The starting design was an antibody Fv modelled against UPF0434 protein CMH98_17060 from Gammaproteobacteria. Its light chain covered a hydrophobic patch and an adjoining acidic loop, while its heavy chain made mostly polar contacts. All structures and outcomes here come from computational predictions assessed at the interface, not from measurements.

Target: MDKQLLSMLVCPLCKGKLKLDNEAGELLCTFDGLAYPLQDGVPVMLESEARRMSEEEKLAKAEQSAKPAASRD

Starting design: VH: QVQLVQSGAEVKKPGASVKVSCKASGYTFTYRDMHWVRQAPGQGLEWMGRINTYYGNTKYAPRLQDRVTMTRDTSTSTVYMELSSLRSEDTAVYYCARRDYNLRSYWGQGTTVTVSS VL: DVVMTQSPLSLPVTLGQPASISCKSSQSLLAVFGINMLNWFQQRPGQSPRRLIYWASKRASGVPDRFSGSGSGTDFTLKISRVEAEDVGVYYCMQTYLLPHTFGQGTRLEIK

The two are predicted to dock like this:
């Protein structure tokens, strides 16, 4: 999935920007603490499908700059 | 070449547990989720759950959620599926499967689990 | 759970003739960017399943071009333009939009 296309997506709850975690294959909303999965290479932008982040993870990911890493599907 | 090699066939009594292994090779283990799918004799396919091999977190089919546990060992590139409180309807071939978008999927050879009284 | 319904469940075909399998989902599988999260798998006798089609219409790597997929939303079709002997087996559709991921009942393709 093209990074430019992914940057057009927003959190379905708060409409805030999402952060790509390429290593984990997730799109993160650090405001709502939700990690939306990439399934078969497609972001599933549904709250019911999202993983809930811990407060520690939210803070760490909110501070994390984009890092080059081997991508997941 | 990507390979998924599963542990051998198991025969169990009702109420017991079974733990099936799936050893991955030919790719970076933590870069792909692992899924488990089973197929009862003469029946279709049932998705059981998946494990994110990078983080180790899981999602299970609700029908099985109280009886299934999936784990991974990154040092051996191996995923495990454990099913407890076995019933006769759990008799099936159990597959591990890795899927890539835009590419083919890779399946283990299957592990036959027979539950008989 | 999303219910996936295939038809027919048994499909006898003459060698060299086309085959068509329908798959209907109880909910839309249309995700972001217009992508339908519907897959087709083939299971030959005695073998593990093999993915043929992803995103409703894209052929997986190594799949012959006689296999094609179409459809959107809730209605999907797998077509084989000319059936060959090696195509004998059971075909499953599978949705990967919602958990749990779910399969259709399977369509058994046989040569008459």
């Amino acid at each position: 999935m093209d990074k430019q296309l992914l940057s057009m997506l927003v959190c379905p709850l708060c409409k805030g920007k999402l952060k790509l975690d390429n290593e984990a294959g997730e799109l993160l909303c650090t405001f709502d603490g939700l990690a939306y999965p990439l399934q078969d290479g497609v972001p599933v932008m549904l709250e019911s499908e999202a993983r809930r982040m811990s407060e520690e993870e939210k803070l760490a990911k909110a501070e994390q700059s984009a890092k080059p890493a081997a991508s997941r599907d | 070449q990507v390979q998924l090699v599963q542990s051998g066939a198991e025969v169990k009594k009702p109420g017991a547990s079974v733990k099936v292994s799936c050893k991955a090779s030919g790719y970076t283990f933590t870069y792909r989720d692992m899924h488990w799918v089973r197929q009862a004799p003469g029946q279709g396919l049932e998705w059981m759950g998946r494990i994110n091999t990078y983080y180790g977190n899981t999602k299970y089919a609700p029908r099985l959620q109280d009886r299934v546990t999936m784990t991974r060992d990154t040092s051996t590139s191996t995923v495990y599926m454990e099913l407890s409180s076995l019933r006769s309807e759990d008799t099936a071939v159990y597959y591990c499967a890795r899927r890539d978008y835009n590419l083919r999927s890779y399946w283990g050879q299957g592990t036959t689990v027979t539950v008989s009284s | 759970d999303v219910v996936m319904t295939q038809s027919p469940l048994s499909l006898p075909v003459t060698l060299g003739q086309p085959a068509s399998i329908s798959c209907k989902s109880s909910q839309s599988l249309l995700a972001v960017f217009g992508i339908n999260m519907l897959n087709w798998f083939q299971q030959r006798p005695g073998q593990s399943p093999r993915r043929l089609i992803y995103w409703a219409s894209k052929r997986a790597s190594g799949v012959p071009d006689r296999f094609s997929g179409s459809g959107s939303g809730t209605d999907f079709t797998l077509k084989i333009s000319r059936v060959e002997a090696e195509d004998v087996g059971v075909y499953y559709c599978m949705q990967t939009y919602l958990l749990p991921h779910t399969f259709g009942q399977g369509t058994r393709l046989e040569i008459k």

Numbering is sequential along each chain, and binder residues are marked heavy or light. Target Asp40 was surrounded by heavy Arg99 and Tyr101 and light Asn39, Arg51, Trp55 and Thr96. CDR-L1 lay against target Met1, Leu5, Leu9 and Val42, while CDR-H1 reached target Arg72 and Asp73 at the C-terminus.

Trial 1 was heavy R99T in CDR-H3, replacing an arginine that formed a salt bridge with target Asp40. By the model's reckoning, the variant bound about as well as the start, which stayed in place. The threonine made no steady contact, though new hydrogen bonds appeared elsewhere, to target Glu23 and Gln39. Those and Asp40's other partners may have compensated.

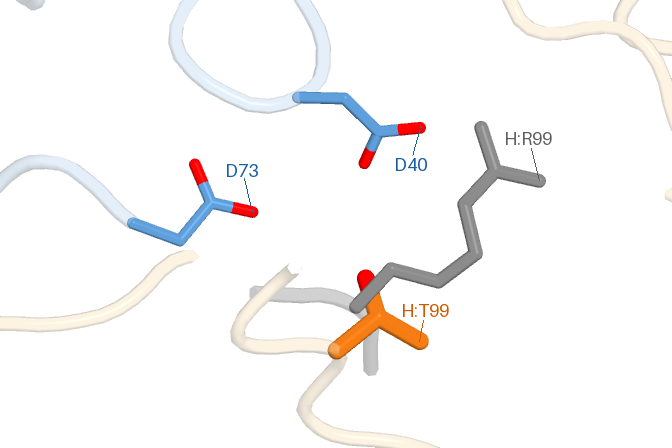
Heavy R99T near target Asp40 and Asp73, with the old side chain gray, the new one orange and target residues blue. In every panel, a dashed line is a polar contact in that particular model; the description keeps to bonds found in a majority of the models.

Trial 2 paired heavy R32L in CDR-H1 with light L98T in CDR-L3. The arginine had a salt bridge to target Asp73, and the leucine rested against target Glu49. Incorporating both was predicted to reduce affinity. The threonine hydrogen-bonded to Glu49, but heavy Leu32 found no lasting partner and light Tyr97 lost target Leu46. The missing salt bridge is a plausible cause, though neither mutation was isolated.

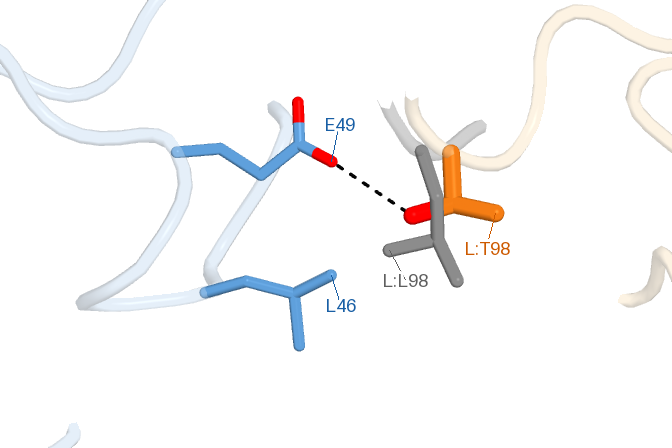
Light L98T beside target Leu46 and Glu49.

Trial 3 was light T96E in CDR-L3, where the threonine touched and hydrogen-bonded to target Asp40. Checked in silico, it looked like a major downgrade. No reliable pose emerged, but a longer, negative side chain would probably crowd and repel that aspartate.

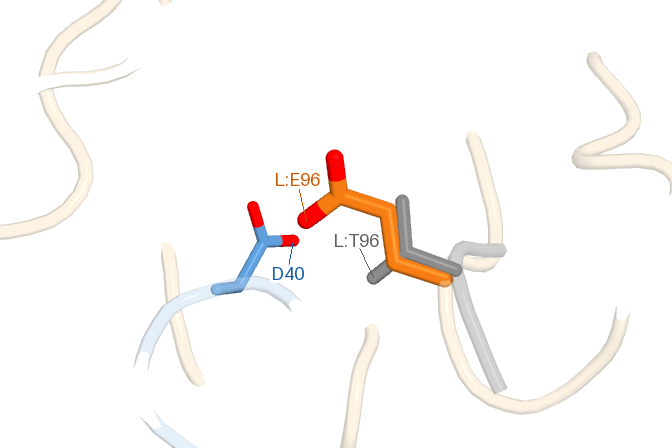
Light T96E overlaid on the earlier pose at target Asp40.

Trial 4 was light I35M in CDR-L1, where the isoleucine sat against target Val42. Grafting it onto the start greatly loosened the modelled grip. The complex could not be placed with confidence, so I can only infer that the compact, branched isoleucine fitted better than a long, flexible methionine.

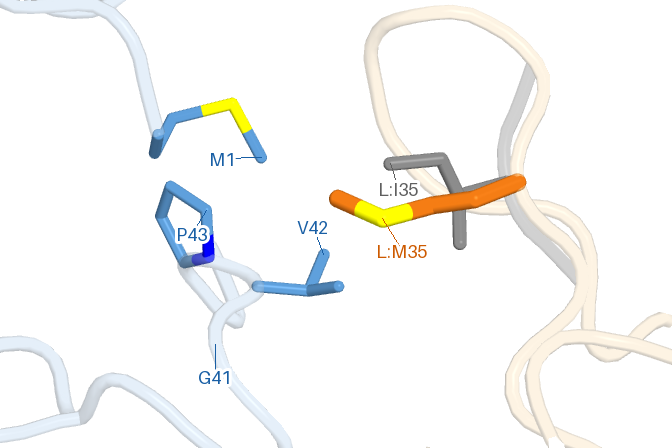
Light I35M overlaid on the earlier pose near target Met1, Val42 and Pro43.

Trial 5 combined heavy R32Y, at the salt bridge to target Asp73, with light V32P, at a CDR-L1 valine touching target Leu9 and Met45. Relative to the start, the pair sharply weakened the predicted association and left no trustworthy pose. Either the arginine's replacement or proline's backbone constraint could have contributed.

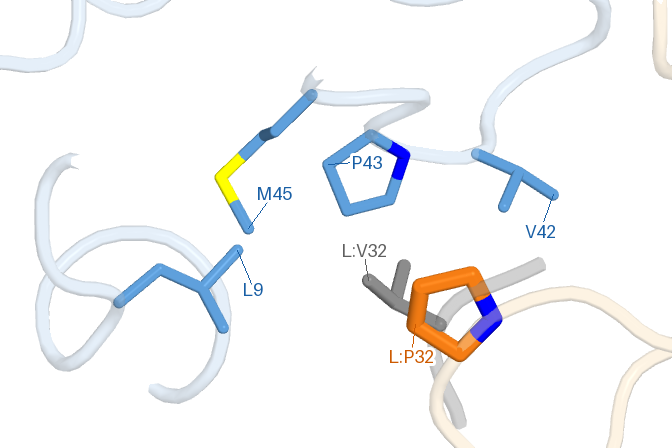
Light V32P among target Leu9, Val42, Pro43 and Met45.

Trial 6 was heavy R32Y alone, again replacing the arginine paired with target Asp73. In the computational screen, it was predicted to weaken binding greatly, with no dependable pose. This mutation was therefore enough by itself, leaving the proline's effect unknown. Both leucine and tyrosine removed a positive charge that may suit this acidic surface.

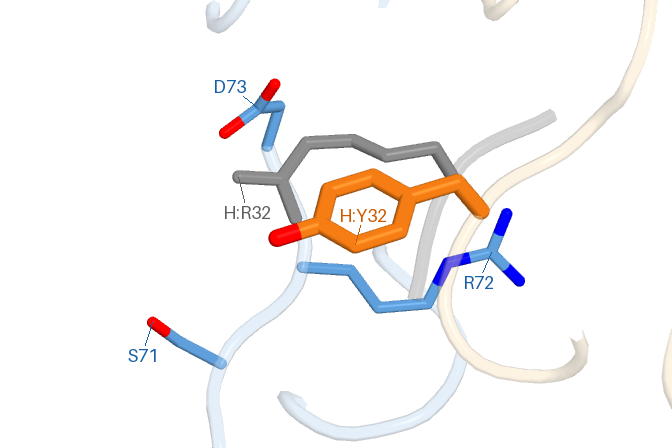
Heavy R32Y overlaid on the earlier pose by target Ser71, Arg72 and Asp73.

Trial 7 was heavy N52D in CDR-H2, where the asparagine only grazed target Ala24 and Arg72. The model judged it a far weaker binder than the start and could not settle on a pose. Such slight contacts don't explain that, although repulsion from target Asp21 and Glu23 is conceivable.

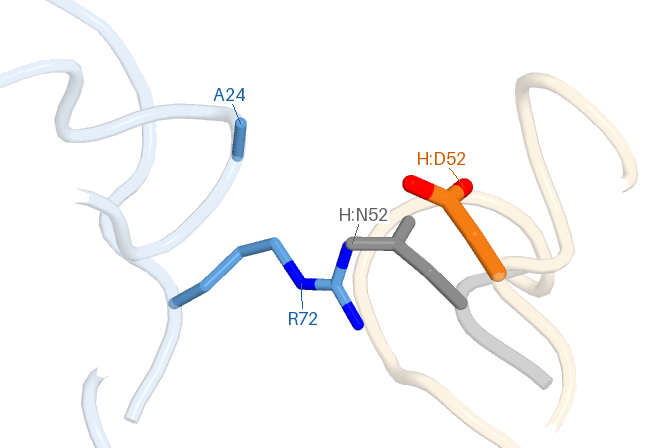
Heavy N52D overlaid on the earlier pose near target Ala24 and Arg72.

Trial 8 combined heavy Y31F and heavy Y55F. The first tyrosine, in CDR-H1, hydrogen-bonded through its backbone to target Arg72. The second, in CDR-H2, hydrogen-bonded to target Asp21 and Lys61 and touched Ala24. Incorporating the pair was expected to cut affinity severely, and the pose was uncertain. Losing heavy Tyr55's hydroxyl is a reasonable suspect, but the two effects can't be separated.

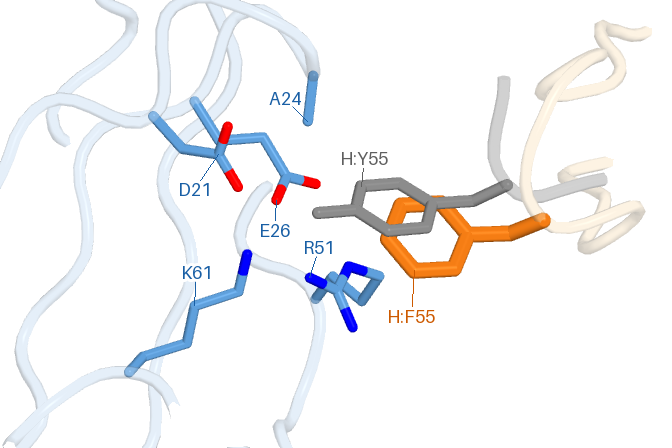
Heavy Y55F overlaid on the earlier pose near target Asp21, Ala24 and Lys61.

Trial 9 was light L99S in CDR-L3, where the leucine's backbone hydrogen-bonded to target Glu49. In silico it looked like an upgrade, and it became the best design so far. Serine kept that bond and added another to Glu49 through its hydroxyl, while heavy Asn52 gained one to the backbone of target Ala24. A small donor probably suited the carboxylate better than a hydrocarbon did.

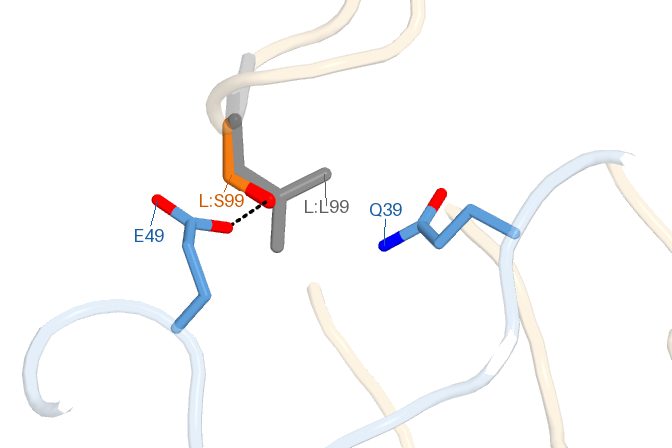
Light L99S beside target Gln39 and Glu49.

Trial 10 was light L98V, shortening the neighbouring leucine that leaned on target Glu49. Grafted onto the best design so far, it left the predicted grip about the same and was not kept. Valine only brushed target Leu46 and Glu49, and light Met37 lost target Val44, but heavy Lys59 gained a hydrogen bond to the backbone of target Ser48. These shifts may have cancelled out.

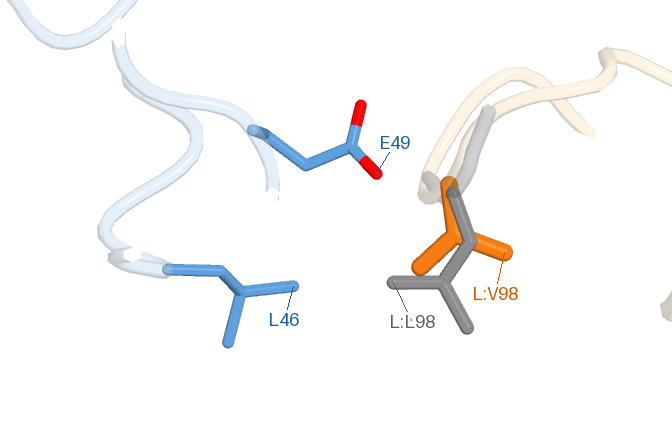
Light L98V beside target Leu46 and Glu49.

Trial 11 was light M37W in CDR-L1, where the methionine nestled among target Gln39, Val42 and Val44. Relative to the best design so far, it greatly weakened the computed association. There was no reliable pose to inspect, but a rigid indole was probably too bulky for that space.

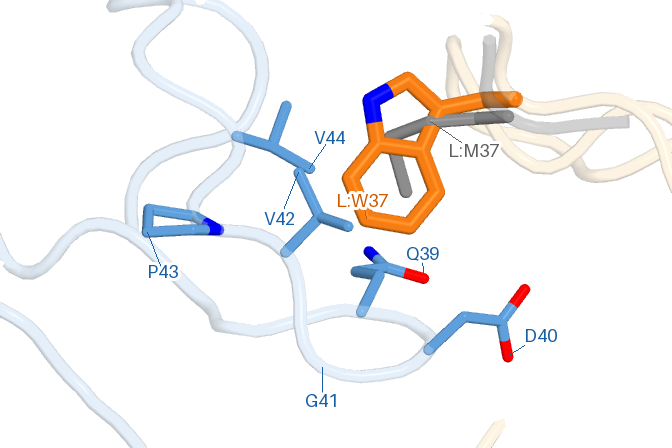
Light M37W overlaid on the earlier pose along target Gln39 to Val44.

Trial 12 paired light M37I, at that same methionine, with light Y97L, at a CDR-L3 tyrosine lying against target Val44 and Leu46. The screen predicted essentially unchanged binding, and the pair was not carried forward. Isoleucine retained only target Val42, and leucine only target Val44. Smaller hydrophobic residues apparently covered enough of this patch.

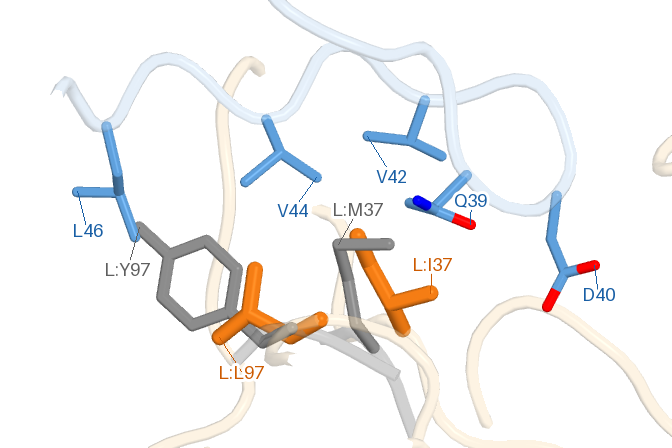
Light M37I and Y97L near target Gln39, Val42, Val44 and Leu46.

Trial 13 combined heavy Y55K with light W55I. The tyrosine hydrogen-bonded to target Asp21 and Lys61, while the CDR-L2 tryptophan touched target Met1 and Val42 and bonded to the Asp40 backbone. By the model's reckoning, this was a much weaker binder than the best design so far, with no convincing pose. Isoleucine cannot supply the indole's hydrogen bond, and lysine lacks a ring for packing, so either could be responsible.

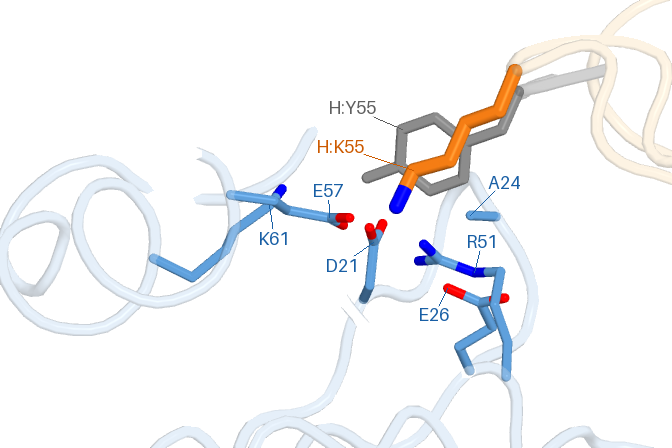
Heavy Y55K overlaid on the earlier pose near target Asp21, Ala24 and Lys61.

Trial 14 was heavy Y55H, replacing the same tyrosine at target Asp21, Ala24 and Lys61. Incorporating it was predicted to boost affinity, and it joined light L99S in the best design so far. Histidine switched partners, hydrogen-bonding to target Glu26 and packing against both Glu26 and target Arg51. Its smaller polar ring likely fitted that charged pair well.

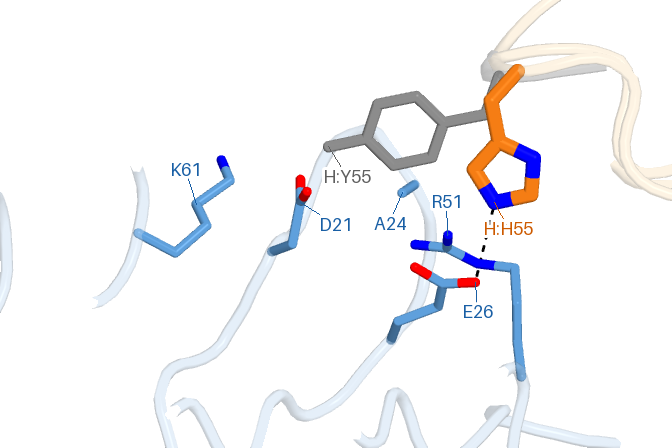
Heavy Y55H among target Asp21, Ala24, Glu26, Arg51 and Lys61.

Trial 15 combined heavy D33F in CDR-H1 with heavy N57E in CDR-H2. By then the aspartate only skimmed target Gln39, and the asparagine rested on target Arg51. Checked in silico, the pair looked like an upgrade, and both were kept. Phenylalanine lightly touched target Ala24, Gly25 and Pro37 to Gln39, while glutamate stayed against Arg51 without a salt bridge. Heavy Arg99 regained its bridge to target Asp40, heavy Leu103 met Asp40 too, and heavy Tyr31 met target Glu23, though heavy Tyr101 lost target Gly41. The benefit may have come from reseating the heavy loops, and neither mutation can take sole credit.

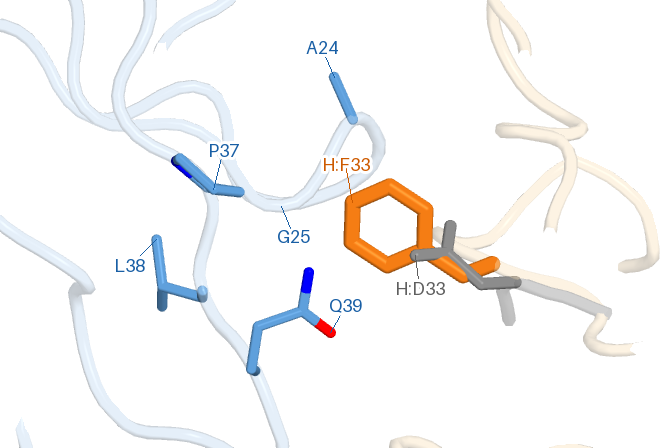
Heavy D33F near target Ala24, Gly25, Pro37, Leu38 and Gln39.

Trial 16 paired heavy H55W with light M37Y. The histidine now hydrogen-bonded to target Glu26 and Arg51, and the methionine still touched target Gln39, Val42 and Val44. Grafting both onto the best design so far greatly loosened its predicted grip and left the pose unresolved. Larger rings may have crowded either site.

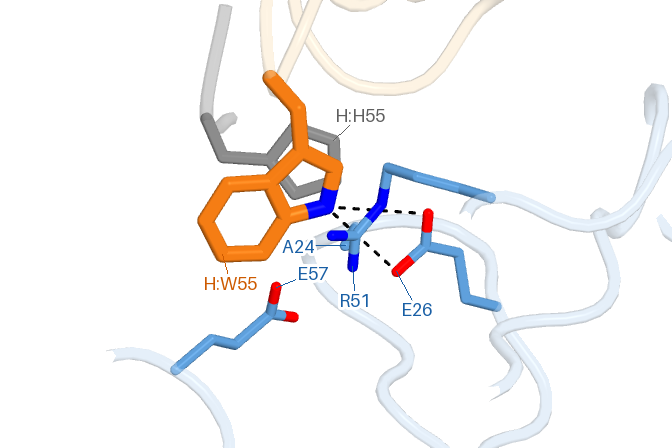
Heavy H55W overlaid on the earlier pose near target Glu26 and Arg51.

The best design overall came from trial 15 and carried light L99S with heavy D33F, Y55H and N57E. It ranked far above the start, with a confidently predicted interface.

Final design: VH: QVQLVQSGAEVKKPGASVKVSCKASGYTFTYRFMHWVRQAPGQGLEWMGRINTYHGETKYAPRLQDRVTMTRDTSTSTVYMELSSLRSEDTAVYYCARRDYNLRSYWGQGTTVTVSS VL: DVVMTQSPLSLPVTLGQPASISCKSSQSLLAVFGINMLNWFQQRPGQSPRRLIYWASKRASGVPDRFSGSGSGTDFTLKISRVEAEDVGVYYCMQTYLSPHTFGQGTRLEIK

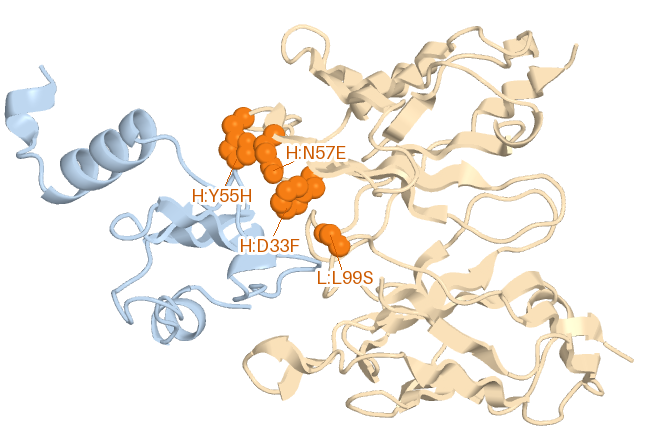
The final complex, with the target pale blue, the binder pale orange and side chains that differ from the start as orange spheres.

For this target, the predictions favored surrounding its Asp40 with hydrogen-bond donors and positive charge: light Asn39, Arg51, Trp55 and Thr96, plus heavy Arg99, which was replaceable in the start. They favored hydrophobic cover of target Leu5, Leu9, Val42 and Val44 by light Val32, Phe33, Ile35, Met37 and Tyr97, with a branched side chain at light 35 and a nonaromatic one at light 37.

At the polar edges, they preferred a small hydroxyl at light 99 for target Glu49, histidine at heavy 55 for target Glu26 and Arg51, and heavy Phe33 and Glu57 as a pair. Arginine remained the choice at heavy 32, though it ended up against target Asn22 to Gly25, away from the tail. The predictions argued against acids at light 96 or heavy 52, tyrosine at heavy 32, methionine at light 35 and bulky rings at light 37.